# Mutating a minibinder against a putative pre-16S rRNA nuclease

The binder covered a surface built from an exposed loop, the strand that follows it and a neighbouring helix. That surface belongs to a putative pre-16S rRNA nuclease from the Bacteroidota/Chlorobiota group. All structures and binding effects described here came from computation, and none was measured.

Target sequence: MDSSQPRIAAVDYGTRRVGLAVTDPLRLFAQPLGAFPPDEAVRQLQRLHERDGLATVVVGWPLLEDGTEGKATRRVEPFVGRLRNVLPGVVVVKQDERYTSQRAAEALVVAGVRKKARREKGRLDAAAATLILQDYLDEGGRE

Starting binder, 84 residues: SLMDKIVESKLETFEIALRMFFGDELLFLVPDYKKFLEEVRKEAKSSEELIKKLQKNNKEIIELIIKILKKEEEEDRRGGRRRQ

Predicted structure:
């Protein structure tokens, strides 16, 4: 009946790579899961839901510095909709991620400066998702 | 006990993070981290206090990992060919 608790996952969305994190079984600590192309990231979340259960997916929500939505949130919004469609019963939450180090890198890309290829692709994306999830947990998010 | 489960979960979380970001390179840190966790558990007066301390520590570890990964990215950008 209550032999296992559903997990909480977090997403750091990018058009090429999506960083994923998941809670430990006690829902106390964020753990990196990896980084994947968007379609595979969805499959990873579906497998996690089937295997361990998911209560919530926390999606990093890249608001502008003034707290309003812009180009970045418009790119993430369709992915949020997709998650809601393919993960029935799972709550998808948008988490304000202003002032993170990952957000600073995104701002440079918007200015037309291309990032160089990352070594060991996806590690920073997975770490960013893990930080998003730990911030959510620290703010009392357990549901 | 609940405190023992919390410590075990945090140790496992640390190992997962090290493997994900660094493979086997930093696993030699696990025994020392286990001792650290035992000291924090010993000093905590409640499971709630233990949870808060270990959540803070988890965030600090993630932030340190991010700094390390960014420094590696900067060195790659500046050096270009030093990865051999």
């Amino acid at each position: 009946m209550d032999s296992s608790q559903p997990r909480i996952a977090a997403v750091d969305y990018g058009t090429r790579r999506v960083g994923l994190a998941v809670t430990d079984p006690l829902r106390l600590f964020a753990q990196p899961l990896g980084a994947f192309p968007p379609d595979e990231a969805v499959r990873q979340l579906q497998r996690l839901h089937e295997r361990d259960g998911l209560a919530t997916v926390v999606v990093g929500w890249p608001l502008l510095e003034d707290g309003t939505e812009g180009k970045a949130t418009r790119r993430v919004e369709p992915f949020v909709g997709r998650l809601r469609n393919v993960l029935p019963g799972v709550v998808v939450v948008k988490q304000d991620e202003r002032y993170t180090s990952q957000r600073a890198a995104e701002a440079l890309v918007v200015a037309g400066v291309r990032k160089k290829a990352r070594r060991e692709k996806g590690r920073l994306d997975a770490a960013a998702a893990t930080l998003i999830l730990q911030d959510y947990l620290d703010e009392g998010g357990r549901e | 006990s609940l405190m023992d489960k919390i410590v075990e979960s945090k140790l496992e979380t640390f190992e997962i993070a090290l493997r994900m970001f660094f493979g086997d390179e930093l696993l030699f840190l696990v025994p020392d981290y286990k001792k650290f966790l035992e000291e924090v558990r010993k000093e905590a007066k409640s499971s709630e206090e233990l949870i808060k301390k270990l959540q803070k520590n988890n965030k600090e570890i993630i932030e340190l990992i991010i700094k390390i990964l960014k420094k590696e990215e900067e060195e790659d950008r500046r050096g270009g060919r030093r990865r051999q």

In the starting model, binder helix 1 ran along the target's loop and strand, from D24 to G34. Binder helix 3 reached from target L28 and F29 across the helical face spanning R123 to D135. Each variant was compared with the parent sequence, meaning the best design up to that point. Mutations always refer to the binder.

## K10M and A17Q

K10M with A17Q was predicted to be tolerated, and the parent sequence was kept. In helix 1, methionine lay against target F29 much as the lysine had. Q17 preserved alanine's contact with target P32 and added a hydrogen bond to the backbone of target A30, without any net benefit for the pair.

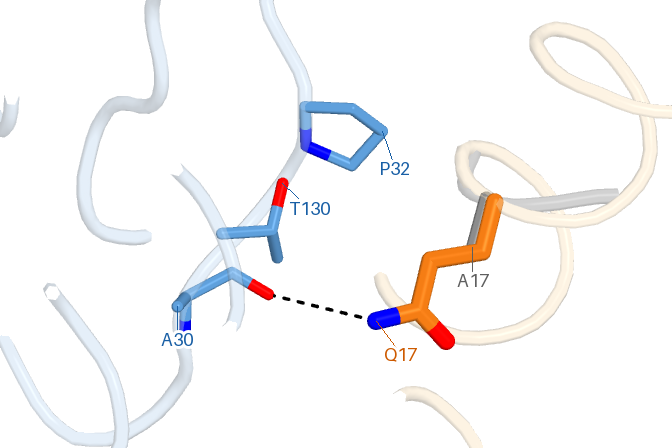
A17Q near target A30, P32 and T130, with the old side chain gray, the new one orange and target residues blue. Only one of the repeated predictions is pictured each time, with dashes for its possible hydrogen bonds; the description keeps to bonds found in a majority of the models.

## S9G and E73R

The S9G/E73R variant was predicted to bind worse. S9 in helix 1 had hydrogen-bonded to target D24 and rested on F29, whereas glycine only grazed F29 and Q31. In helix 3, E73 had brushed target R118 and L124, but arginine made no lasting contact. Losing the hydroxyl, loosening the helix with glycine and placing positive charge near a basic target segment could each have contributed.

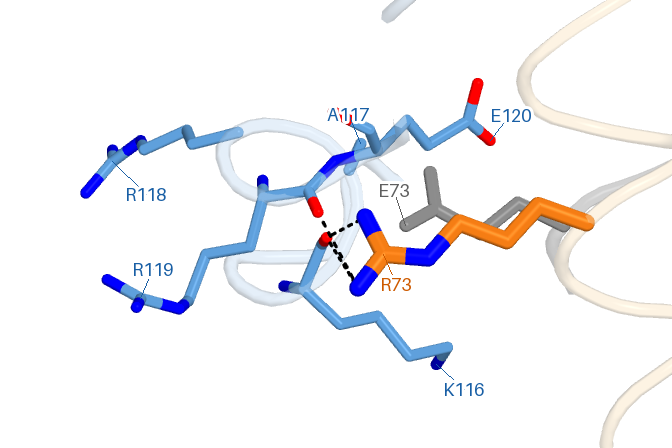
E73R beside the target segment from K116 to E120.

## L54P and K70Q

With L54P and K70Q, the modelled interface deteriorated sharply. Proline gave up the contact of L54 with target F29, and Q70 left target L124 for a faint touch on A111. The binder shifted, taking its K59 and I62 off target L131. Proline lacks the backbone NH needed for helical hydrogen bonding, so distortion of helix 3 was a plausible cause.

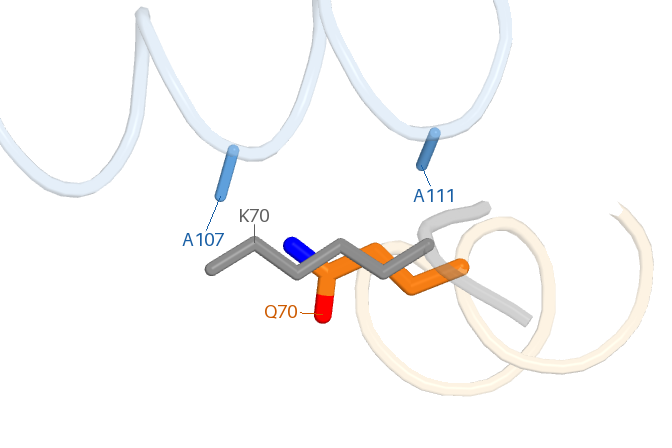
K70Q with target A107 and A111.

## I6L and I51L

I6L together with I51L was predicted to be severely damaging. I6 in helix 1 and I51 in helix 3 had both met target L28, and I6 also met F29. The variant could not be placed reliably on the target, so there were no new contacts to interpret. Leucine differs from isoleucine only in its branching, suggesting that shape mattered at one or both sites.

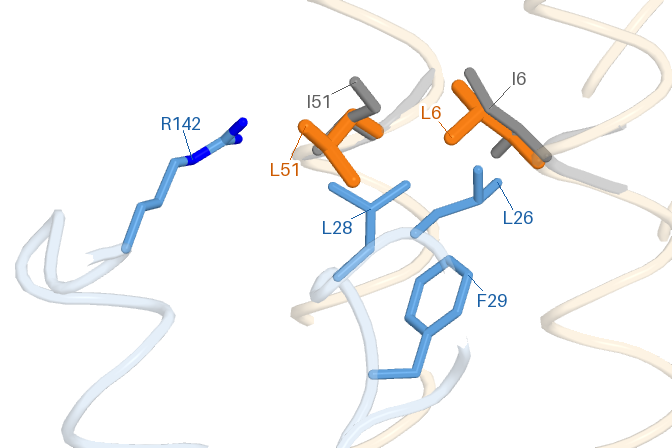
I6L and I51L overlaid on the earlier pose, near target L26, L28 and F29.

## F22I and R83Y

By the model, the F22I/R83Y variant was about as likely to bind as the parent sequence, which stayed in place. F22 in helix 1 had only skimmed target R123, and isoleucine lost that touch. Position 83, in the binder's tail, engaged the target in neither form. Binder A17 also slipped off target P32, at little apparent cost.

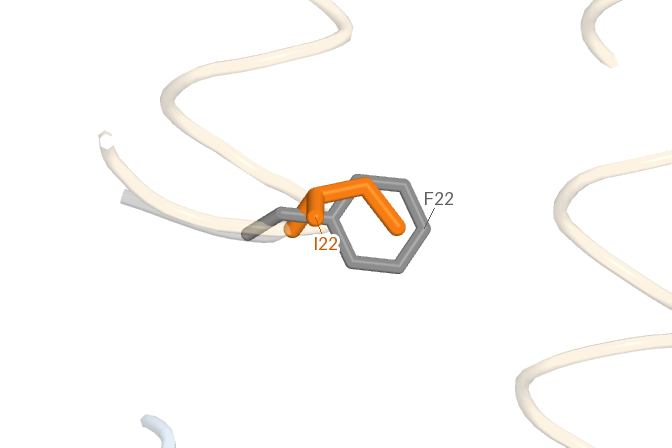
F22I, with no target residue close enough to be drawn.

## Q55H and I66F

Q55H plus I66F, both in helix 3, was predicted to bind much worse. H55 retained glutamine's hydrogen bond to the target L28 backbone and its contact with F29, while adding contact with L137 and a hydrogen bond to D138. F66 abandoned target A127 and L131 for L124, and binder K59 lost its packing against L131. The ring may have been too bulky for the isoleucine's place, although neither mutation was tested alone.

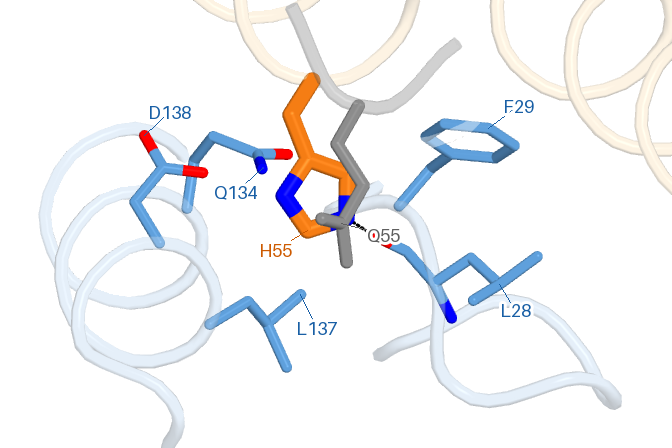
Q55H among target L28, F29, Q134, L137 and D138.

## S9A and F21I

The S9A/F21I variant was less likely to bind, by the model. Alanine still touched target D24 and F29 but could not form serine's hydrogen bond. I21 kept target P32 and R123, including the backbone hydrogen bond, yet no longer reached A126 and A127. The pose moved, and binder I16 lost target P32. The larger phenylalanine seemed better suited to bridging the target's strand and helix.

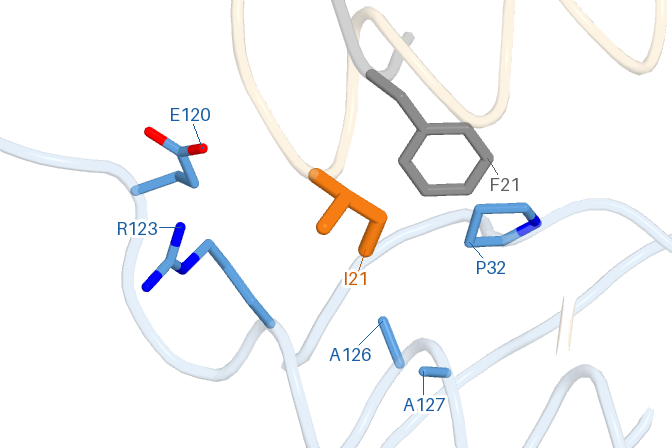
F21I with target P32, R123, A126 and A127.

## M20E and E72M

M20E combined with E72M made the modelled interface deteriorate greatly. M20 in helix 1 had lain along target P32, L33 and G34, a largely nonpolar stretch that glutamate failed to engage. M72 in helix 3 exchanged a salt bridge with target R123 for contacts with V109, V113, R114 and A117. As the binder moved, its I6 and S9 lost interactions with the target loop, and new contacts nearby evidently did not compensate.

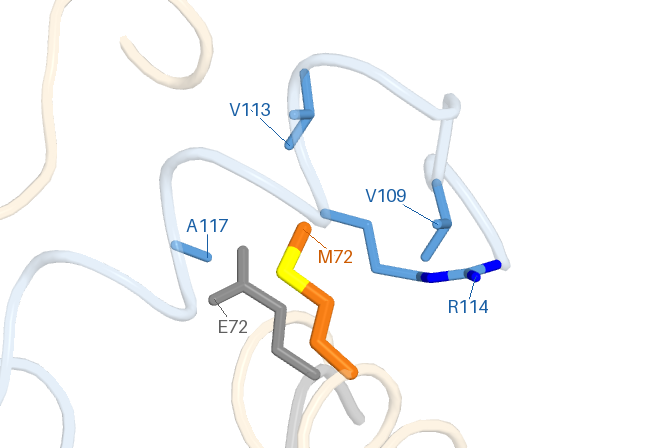
E72M near target V109, V113, R114 and A117.

## K59R and K70E

K59R with K70E was predicted to be advantageous, and this variant became the parent sequence. In a shifted pose, R59 kept the lysine's contact with target L131 and salt bridge to D135, and now also packed against D135. Further along helix 3, E70 held target L124 and reached V110. Arginine's broad charged group may have suited the aspartate, and glutamate the basic surroundings of L124, but their contributions were not separated.

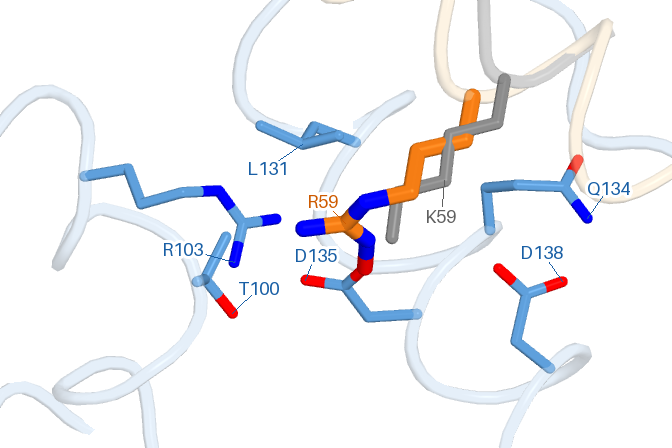
K59R with target R103, L131, Q134, D135 and D138.

## I6W and S9H

The I6W/S9H variant was far less likely to bind, by the model. Tryptophan met target L26 in place of L28 and F29, while histidine kept neither of serine's interactions with target D24 and F29. The binder shifted, perhaps because two rings on neighbouring turns of helix 1 could not fit against the loop.

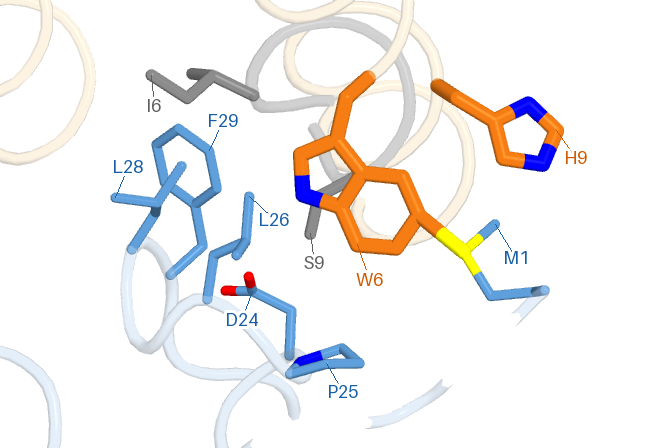
I6W and S9H beside target D24, L26, L28 and F29.

## S9L and M20S

S9L and M20S together were predicted to be damaging. L9 lost the link to target D24, S20 lost the strand from target P32 to G34, and neither found another stable partner. Helix 1 settled differently, with binder L11 meeting target F29 as binder I6 and T13 left it. Serine was probably too short and polar to stand in for methionine.

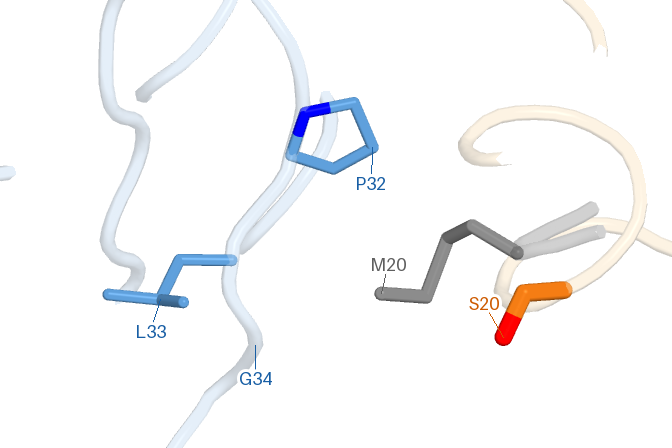
M20S opposite target P32, L33 and G34.

## K5P and K10M

K5P with K10M left predicted binding essentially unchanged, so the parent sequence remained. Proline removed a marginal touch on target L26, and M10 added target D24 and P25 to the existing F29 contact. The pose shifted, costing binder I6 its loop contacts and S9 its hydrogen bond, while binder V7 and L11 took up target F29. Those original interactions thus appeared replaceable in some arrangements.

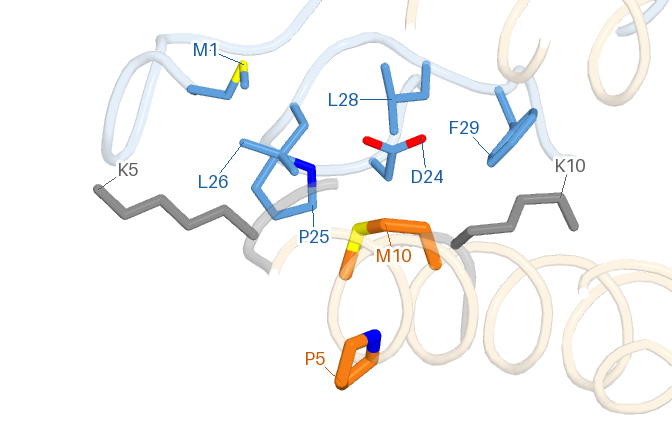
K10M and K5P near target D24, P25, L26 and F29.

## K5L and R77D

The K5L/R77D pair was predicted to be tolerated and was not carried forward. L5 grazed target L26 just as lysine had. In helix 3, R77 had made no persistent contact, and aspartate came only lightly against target K115. Both positions seemed too peripheral to matter much.

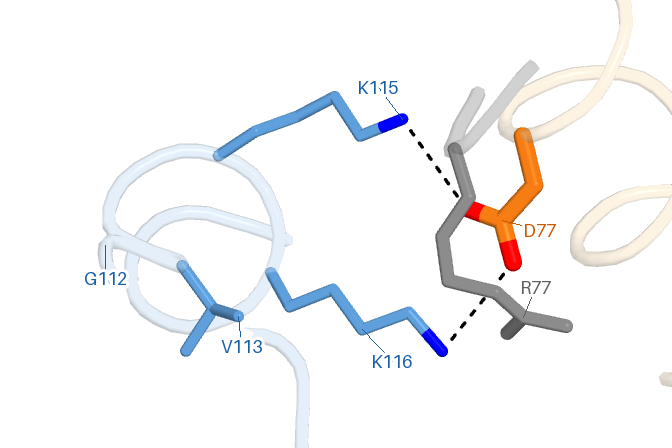
R77D near target V113, K115 and K116.

## E63I and K71I

With E63I and K71I, the modelled interface improved, and the variant became the parent sequence. E63 had been only loosely touching target R103 and L131, whereas isoleucine packed against both and against Q102. Position 71, also in helix 3, stayed clear of the target before and after. Nonpolar packing at 63 was the likelier explanation, though an indirect effect of K71I remained possible.

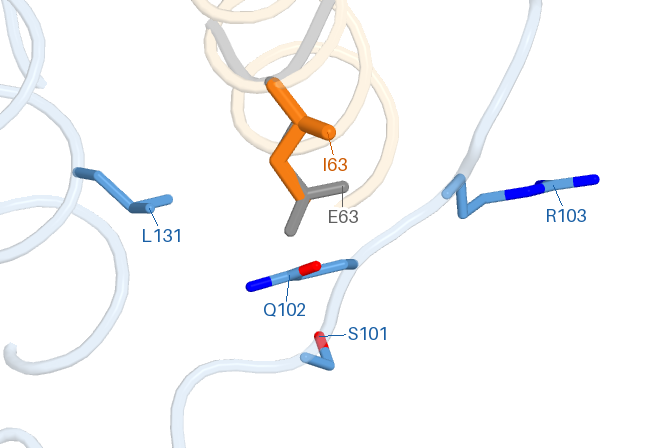
E63I with target S101, Q102, R103 and L131.

## I6V and I63E

The I6V/I63E variant was predicted to bind worse. The shorter valine lost target L28 and F29 and merely brushed L26. Glutamate kept target L131 but traded Q102 and R103 for contact and a hydrogen bond with S101. The binder shifted, and its S9 and T13 left target F29. This fitted a preference for isoleucine at 63, but the change at 6 confounded the comparison.

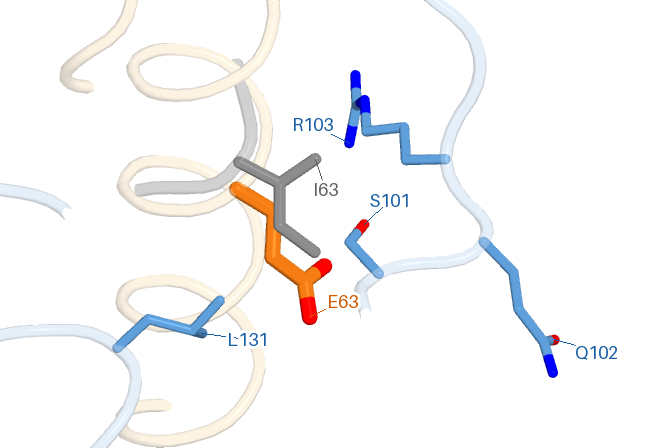
I63E with target S101, Q102, R103 and L131.

## K10L and M20E

After K10L and M20E, the modelled interface deteriorated. Leucine maintained the contact with target F29, but E20 only skimmed target P32 and R123 where methionine had covered the strand. Binder R59 gained target D138, while binder N58 lost packing against target Q134. Since position 10 had accepted another nonpolar residue, M20E was the more probable cause.

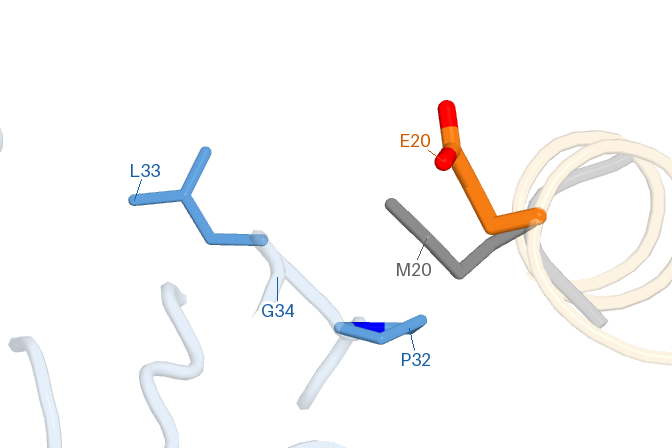
M20E opposite target P32, L33 and G34.

## What the target wants from a binder

The best design carried K59R, E63I, K70E and K71I. It was predicted to bind better than the starting binder, with a confidently modelled interface.

Final sequence: SLMDKIVESKLETFEIALRMFFGDELLFLVPDYKKFLEEVRKEAKSSEELIKKLQKNNREIIILIIKILEIEEEEDRRGGRRRQ

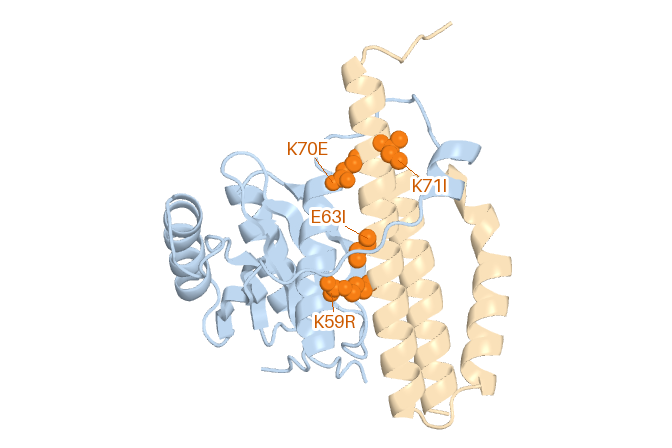
The final complex, with the target pale blue, the binder pale orange and side chains that differ from the start as orange spheres.

Because mutations came in pairs, preferences at single positions are inferences. Around target L28 and F29, the predictions favored isoleucine at binder positions 6 and 51, leucine at 54 and a small hydrogen-bonding serine at 9, facing target D24. Binder T13, Q55 and N58 supplied further hydrogen bonds along the loop and strand. The strand suited a long nonpolar methionine at 20, with the ring of binder F21 bridging to the target helix.

Along that helix, the predictions favored aliphatic side chains at binder positions 62, 63 and 66 around target L131. Complementary charges flanked them, with binder R59 opposite target D135 and binder E72 opposite target R123, while glutamate was accommodated at 70.

The predictions argued against polar residues at 20, proline within helix 3, rings at 6, 9 or 66, and even conservative swaps at 6. Binder positions 5, 10, 17, 22, 77 and 83 appeared more permissive. Extra hydrogen bonds brought no predicted gain in variants that also gave up established nonpolar packing.